Scientist: The target is a replication initiation protein from Gammaproteobacteria.

Target sequence: MSNNAVQLALFEQRLPKKPYHTDEFATGLAIARAQNALKSRYIQANGPTHKYWLIFDVDSPDAALGWYDLGAPAPNIVATNRENGHAHLIYGLEVSIRTAPNGRSVPLRYAAAVENALREMLGADIGYAGLICKNPLHPHWQVSTWEQNLYDLD

Starting binder: MSLREEIEGLVLTPSEWREFLTFAKHYVYQLIDELEDEGITPEDVSEIISRYFPEFLEIVLERRRERRERQ

Structure prediction before any mutation:
Amino acid sequence: MSNNAVQLALFEQRLPKKPYHTDEFATGLAIARAQNALKSRYIQANGPTHKYWLIFDVDSPDAALGWYDLGAPAPNIVATNRENGHAHLIYGLEVSIRTAPNGRSVPLRYAAAVENALREMLGADIGYAGLICKNPLHPHWQVSTWEQNLYDLD
Amino acid sequence: MSLREEIEGLVLTPSEWREFLTFAKHYVYQLIDELEDEGITPEDVSEIISRYFPEFLEIVLERRRERRERQ
């Protein structure tokens, strides 16, 4: 198993200071410093002012590799449920998208269009909002890394 | 599913409202923290809550569903 420290290290480095996290949604969401939050199966990847990661929920038994057959860009990180093959495909941005309320609307609309196009290409769940994802640093998931370089929307 | 069940599903209990507001409040604190006190207006808070209102609501409703199943 290769060491994919670059993509995973960046994911950890970019976490909010006190991310939402949980092992199971039935027990609710917890809030703790990132070091403790990383012990949970699910975690918040992006904060309210910047989007560093585009995350897609693919609910198909071949989600971990299906992006290749679809001709989609390689994800930086894939976190896969070993039981059913459903996965979160995680794409890192070199330059984050400013999502703060006082940000400019034109860059936001462009980024949203790119995200929607990729979501459609991947066949990903349109209802997945992306605040909380499978924690790729948690051993519960089968984690793979592919593209080492972060993506530039421009 | 009956119309009554659909309407009841739209109404949150006081406990569920408290849960929702706890999630929303924390997100506002994250906003304040990340902006480093650049000046946050009530409109800024309203916009950020509106952006993620559906996700916080879905989490609360998911918890409701799982509580009902855990009898």

Colleague: All structures and binding outcomes here are computed predictions, not experimental measurements.

Scientist: The first mutant is G39E, at a binder loop position with no lasting hold on the target. Would predicted binding suffer?

Colleague: No, it would improve greatly, and this becomes the baseline. Glu39 only grazes the target's Asn102. Elsewhere, the binder's Tyr52 gains contact with Leu131 and its Ile59 with Phe25, while its Arg63 loses a hydrogen bond. The loop may settle the helices differently, but the contacts don't clearly explain so large a gain.

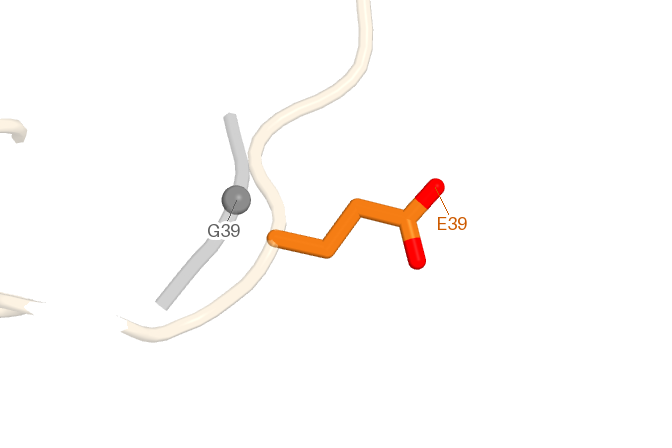
G39E, with no target residue near enough to draw; close-ups show the old side chain in gray, the new in orange and target residues in blue. Here and below, any dashes link polar atoms that lie close in one sampled model; the text follows the consensus of the predictions, so the two can differ.

Scientist: In the binder's second helix, Gln30 hydrogen-bonds to the target's Gln44 and Lys18 backbone and rests against Pro48. Is Q30M predicted to be stronger or weaker than the baseline?

Colleague: Much weaker. Methionine touches Gln44 and Pro48 but makes neither hydrogen bond. The site probably needs glutamine's polar amide.

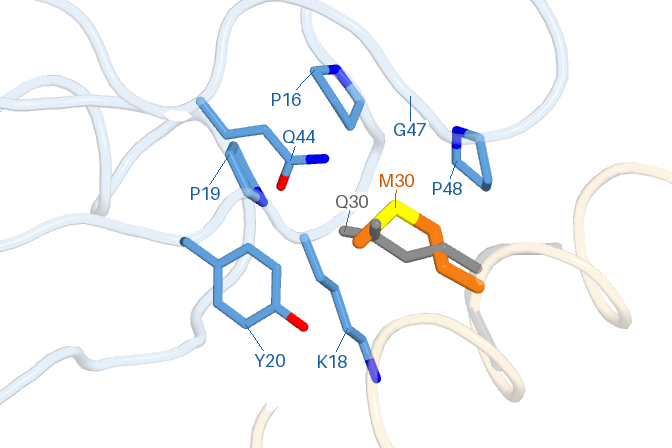
Q30M with the target's Lys18, Gln44 and Pro48.

Scientist: In the same helix, Phe23 lies against the target's Tyr20, Leu29 and Ile31, with a backbone hydrogen bond to Tyr20. With F23L alone, would predicted binding stay the same?

Colleague: No, it would increase, so Leu23 joins Glu39 in the baseline. Leucine gives up Ile31 but keeps the rest, and the binder's His26 gains packing against Lys18. A compact, branched side chain may fit better here and let its neighbor settle.

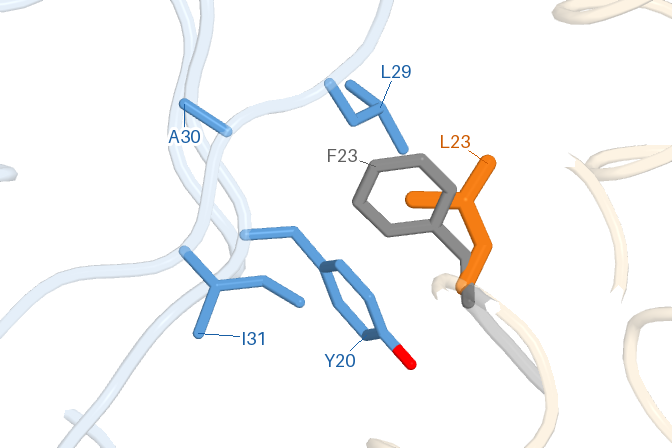
F23L with the target's Tyr20, Leu29 and Ile31.

Scientist: Glu58, in the binder's third helix, makes no persistent target contact. Would E58Q hurt modelled binding?

Colleague: No, it would hold steady. Glutamine also stays clear of the target, so the charge here seems to matter little. The baseline keeps Glu58.

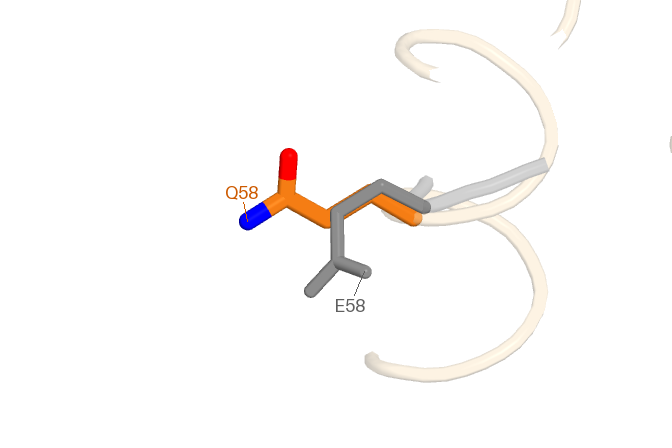
E58Q, with no target residue close enough to show.

Scientist: Nearby, the binder's Phe56 sits against the target's Tyr20, Leu29 and Leu131. Does F56T come out as a stronger or weaker binder?

Colleague: It is predicted to be far weaker. Threonine only brushes Leu131. It is probably too small and polar to fill the hydrophobic patch that the ring covers.

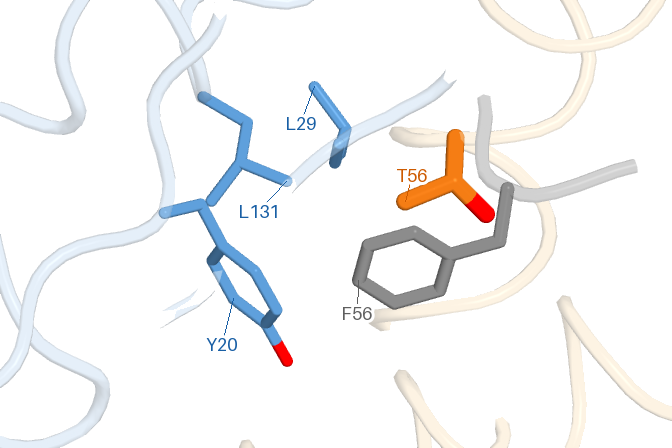
F56T with the target's Tyr20, Leu29 and Leu131.

Scientist: Pro54, also in the third helix, doesn't regularly meet the target. If P54D were the only difference, would computed binding be unchanged?

Colleague: Yes, essentially. Aspartate makes no lasting contact either, and the rest of the interface is undisturbed. The position seems tolerant, but the swap isn't carried forward.

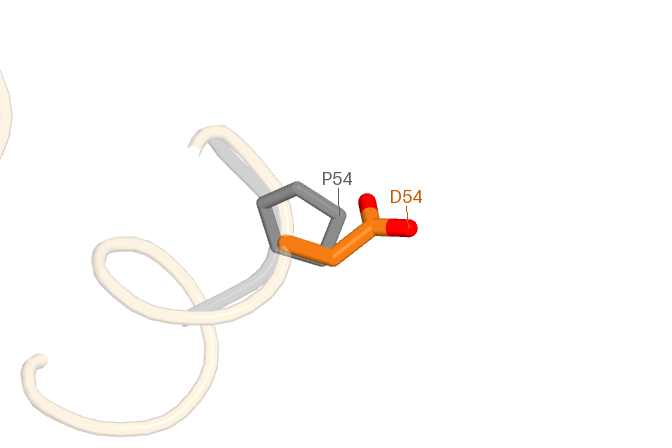
P54D, with no target residue within drawing range.

Scientist: The binder's His26 hydrogen-bonds to the target's Lys18 backbone and nestles against Lys18, Tyr20 and Ile31. Would H26G cost predicted binding?

Colleague: Yes, a great deal. Glycine loses the hydrogen bond and scarcely reaches Tyr20 or Ile31. The binder's Arg51 also loses its bond to the Pro48 backbone. The imidazole likely matters because it supplies both a polar bond and a flat surface, and glycine may loosen the helix too.

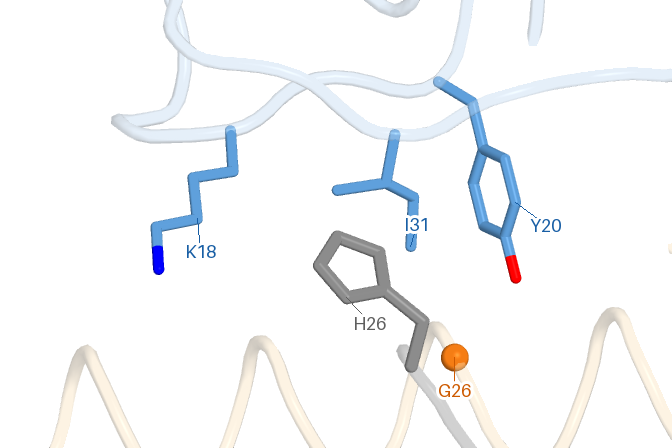
H26G with the target's Lys18, Tyr20 and Ile31.

Scientist: Leu31, in the binder's second helix, touches the target's Pro48 and Pro101. Is the L31Y mutant expected to bind more strongly or more weakly?

Colleague: Neither; it is predicted to bind about equally. Tyrosine keeps both prolines and adds Thr49 and Ala100, while the binder's Asp44 loses touch with Asn102. There seems to be room for a ring, but no net benefit. Leu31 stays.

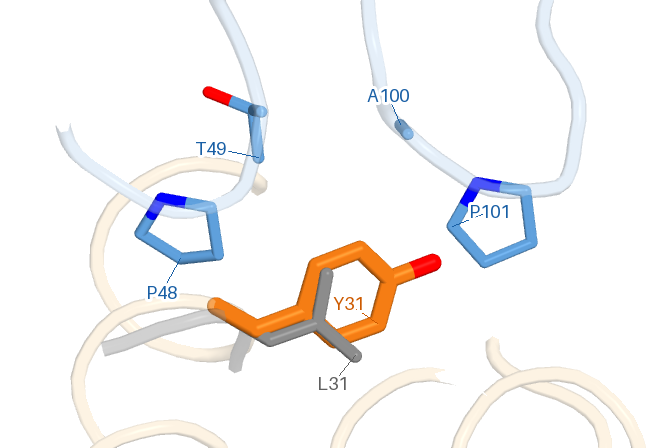
L31Y with the target's Pro48, Thr49, Ala100 and Pro101.

Scientist: Take Q30M on the baseline that now carries Leu23. Gln30 still bonds to the target's Gln44 and Lys18 backbone and touches Pro48. Would predicted binding remain the same?

Colleague: No, it would fall sharply. Methionine again touches Gln44 and Pro48 without either hydrogen bond. The same result in both backgrounds supports the idea that packing can't replace those bonds.

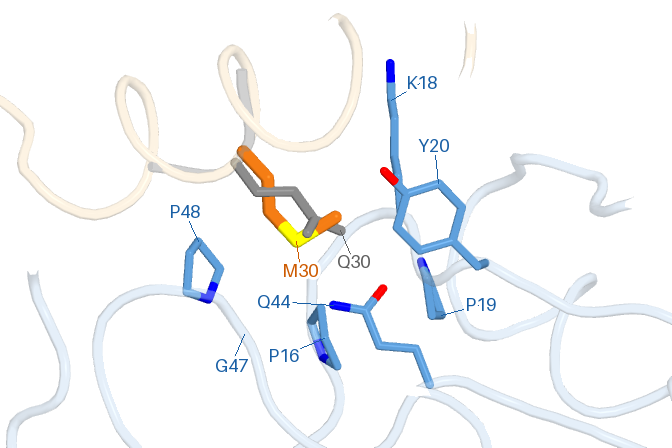
Q30M in the Leu23 background, with the target's Lys18, Gln44 and Pro48.

Scientist: From the binder's third helix, Arg51 hydrogen-bonds to the backbone of the target's Pro48 and Thr99. Would modelled binding suffer with R51M?

Colleague: Yes, badly. Methionine finds no stable contact, and the binder's Glu38 and Asp44 both lose Asn102. Arginine probably ties two target loops together by donating to their backbone carbonyls, which methionine's side chain can't do.

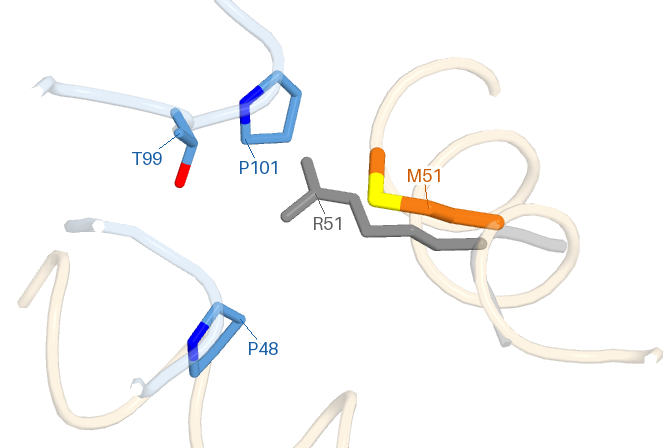
R51M with the target's Pro48, Thr99 and Pro101.

Scientist: R51T puts a hydroxyl in place of the arginine that bonds to Pro48 and Thr99. Stronger or weaker than the baseline, by prediction?

Colleague: Far weaker as well. Threonine doesn't engage the target, and the same Asn102 contacts disappear. Together, these mutants suggest that the position needs both reach and a hydrogen-bond donor.

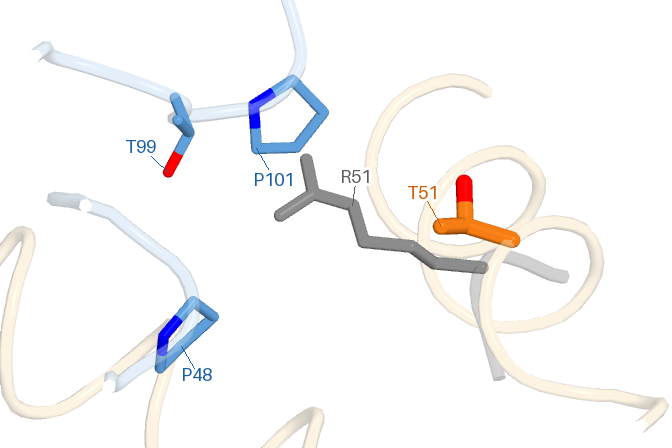
R51T with the target's Pro48, Thr99 and Pro101.

Scientist: Farther along that helix, Ile59 contacts the target's Phe25, Gly28 and Leu29. Would I59V alone leave computed binding where it is?

Colleague: No, it would drop steeply. Valine retains only Leu29, and contacts shift elsewhere, including the loss of the bond from the binder's Arg51 to Pro48. Isoleucine's extra carbon seems to be needed to span this patch and keep the binder seated.

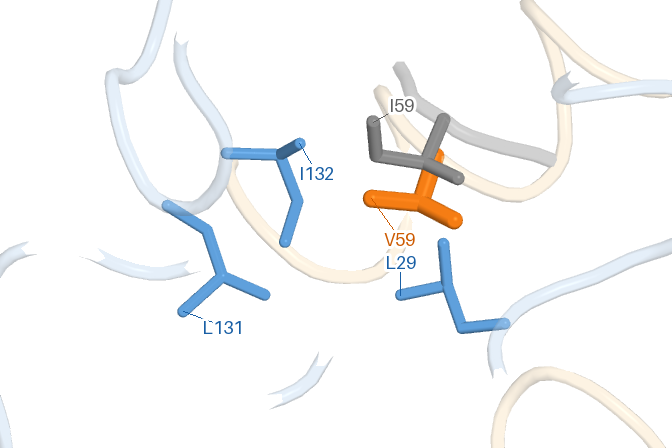
I59V, with the old binder overlaid on the new pose, beside the target's Leu29, Leu131 and Ile132.

Scientist: The binder's Leu23 lies against the target's Tyr20 and Leu29, and its backbone bonds to Tyr20. Would L23M harm predicted binding?

Colleague: Yes, severely. Methionine keeps the backbone bond and Leu29 but no longer presses against Tyr20, as both leucine and phenylalanine do. The binder's His26 also loses its packing with Lys18. Shape probably matters here as well as hydrophobicity.

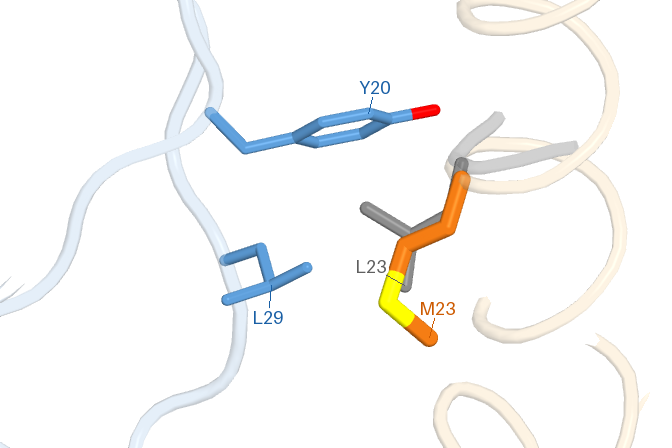
L23M with the target's Tyr20 and Leu29.

Scientist: H26V replaces the binder's histidine, which bonds to the target's Lys18 backbone and touches Lys18, Tyr20 and Ile31. Is that a stronger or weaker binder in the predictions?

Colleague: A much weaker one. Valine still meets Tyr20 and Ile31 but loses Lys18 entirely. Glycine loses it too, so the link to Lys18 looks important, and hydrophobic contact alone seems insufficient.

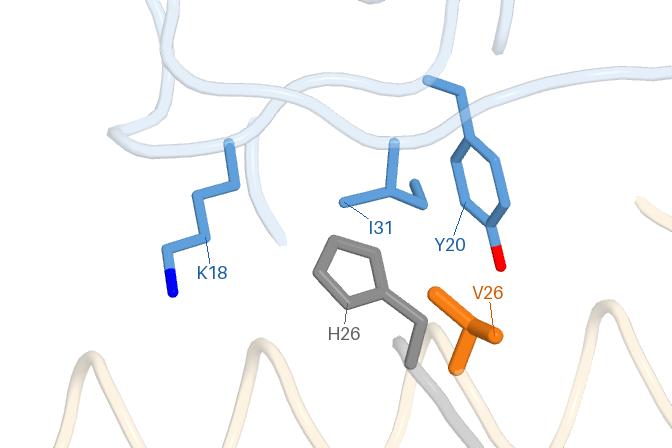
H26V with the target's Lys18, Tyr20 and Ile31.

Scientist: Late in the binder's third helix, Arg63 leans on the target's Thr27 and Gly28. With only R63M, would expected binding stay level?

Colleague: No, it would decrease, though less than with the other losses. Methionine keeps Gly28 and trades Thr27 for Phe25 and Leu29. It may be drawn toward those hydrophobic residues and shift the binder, but the contacts don't settle the cause.

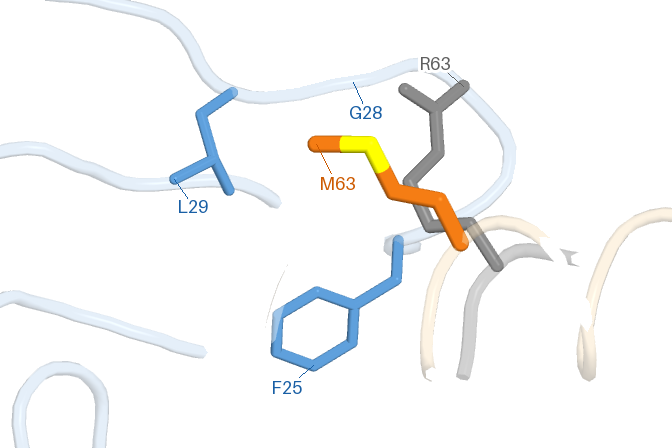
R63M, with the old binder overlaid on the new pose, beside the target's Phe25, Gly28 and Leu29.

Scientist: In the binder's second helix, Glu34 sits against the target's Pro48 and Thr49 and hydrogen-bonds to both the side chain and backbone of Thr49. Would E34W impair predicted binding?

Colleague: Yes, heavily. The mutant's position on the target is too uncertain to describe new contacts. Tryptophan can't accept hydrogen bonds as a carboxylate does, and its bulk may crowd the loop.

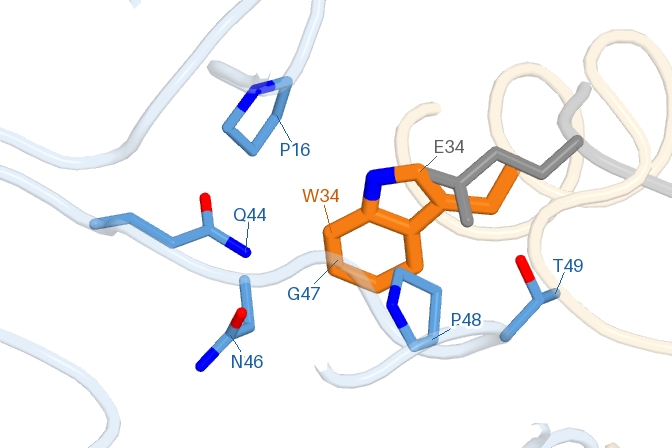
E34W, with the mutant overlaid on the earlier design's pose, beside the target's Gln44, Pro48 and Thr49.

Scientist: In the binder's loop, Glu38 forms a salt bridge with the target's Arg98 and a hydrogen bond with Asn102. Is E38L predicted to be stronger or weaker?

Colleague: Far weaker. Leucine makes no lasting target contact, and the binder's Asp44 and Glu47 lose Asn102 and Pro101, respectively. The acidic group probably anchors this end of the binder to that target loop.

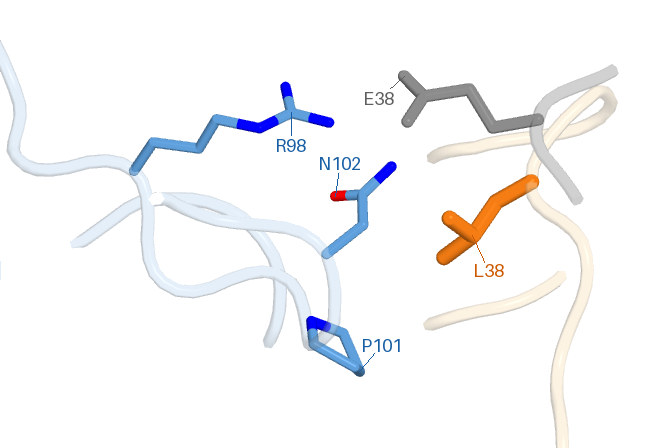
E38L with the target's Arg98, Pro101 and Asn102.

Scientist: Which design comes out best overall?

Colleague: The baseline carrying G39E and F23L. It is predicted to bind far better than the starting design, and its interface is modelled with confidence.

Final binder: MSLREEIEGLVLTPSEWREFLTLAKHYVYQLIDELEDEEITPEDVSEIISRYFPEFLEIVLERRRERRERQ

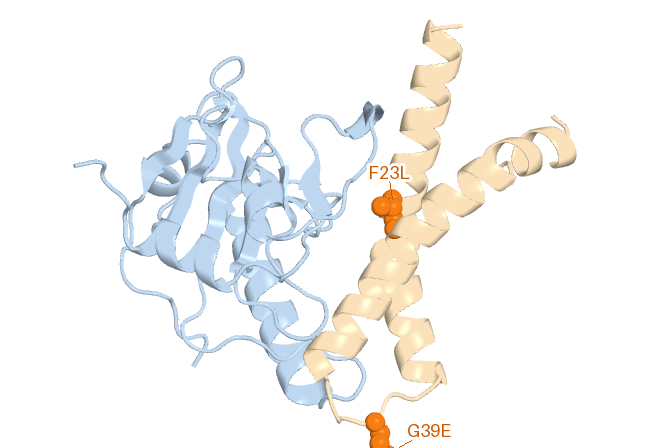
The whole final complex, with the target in pale blue, the binder in pale orange and the side chains changed by G39E and F23L as orange spheres.

Scientist: So what does this target want from a binder?

Colleague: The predictions favor polar side chains that reach its loops, often bonding to the backbone. On the binder, that means His26 for the target's Lys18, Gln30 for Lys18 and Gln44, Glu34 for Thr49, Glu38 for Arg98 and Asn102, and Arg51 for Pro48 and Thr99.

They also favor closely fitted hydrophobic side chains over the target's Tyr20, Phe25, Leu29 and Leu131: leucine at binder position 23, phenylalanine at 56 and isoleucine at 59. Glutamate is preferred to glycine at 39, despite little direct contact, and arginine to methionine at 63. Positions 31, 54 and 58 tolerate the swaps tried, without gain.

The predictions argue against trading the polar anchors for hydrophobic residues, shrinking the side chains at 26, 51, 56 or 59, or treating methionine as a stand-in for leucine at 23.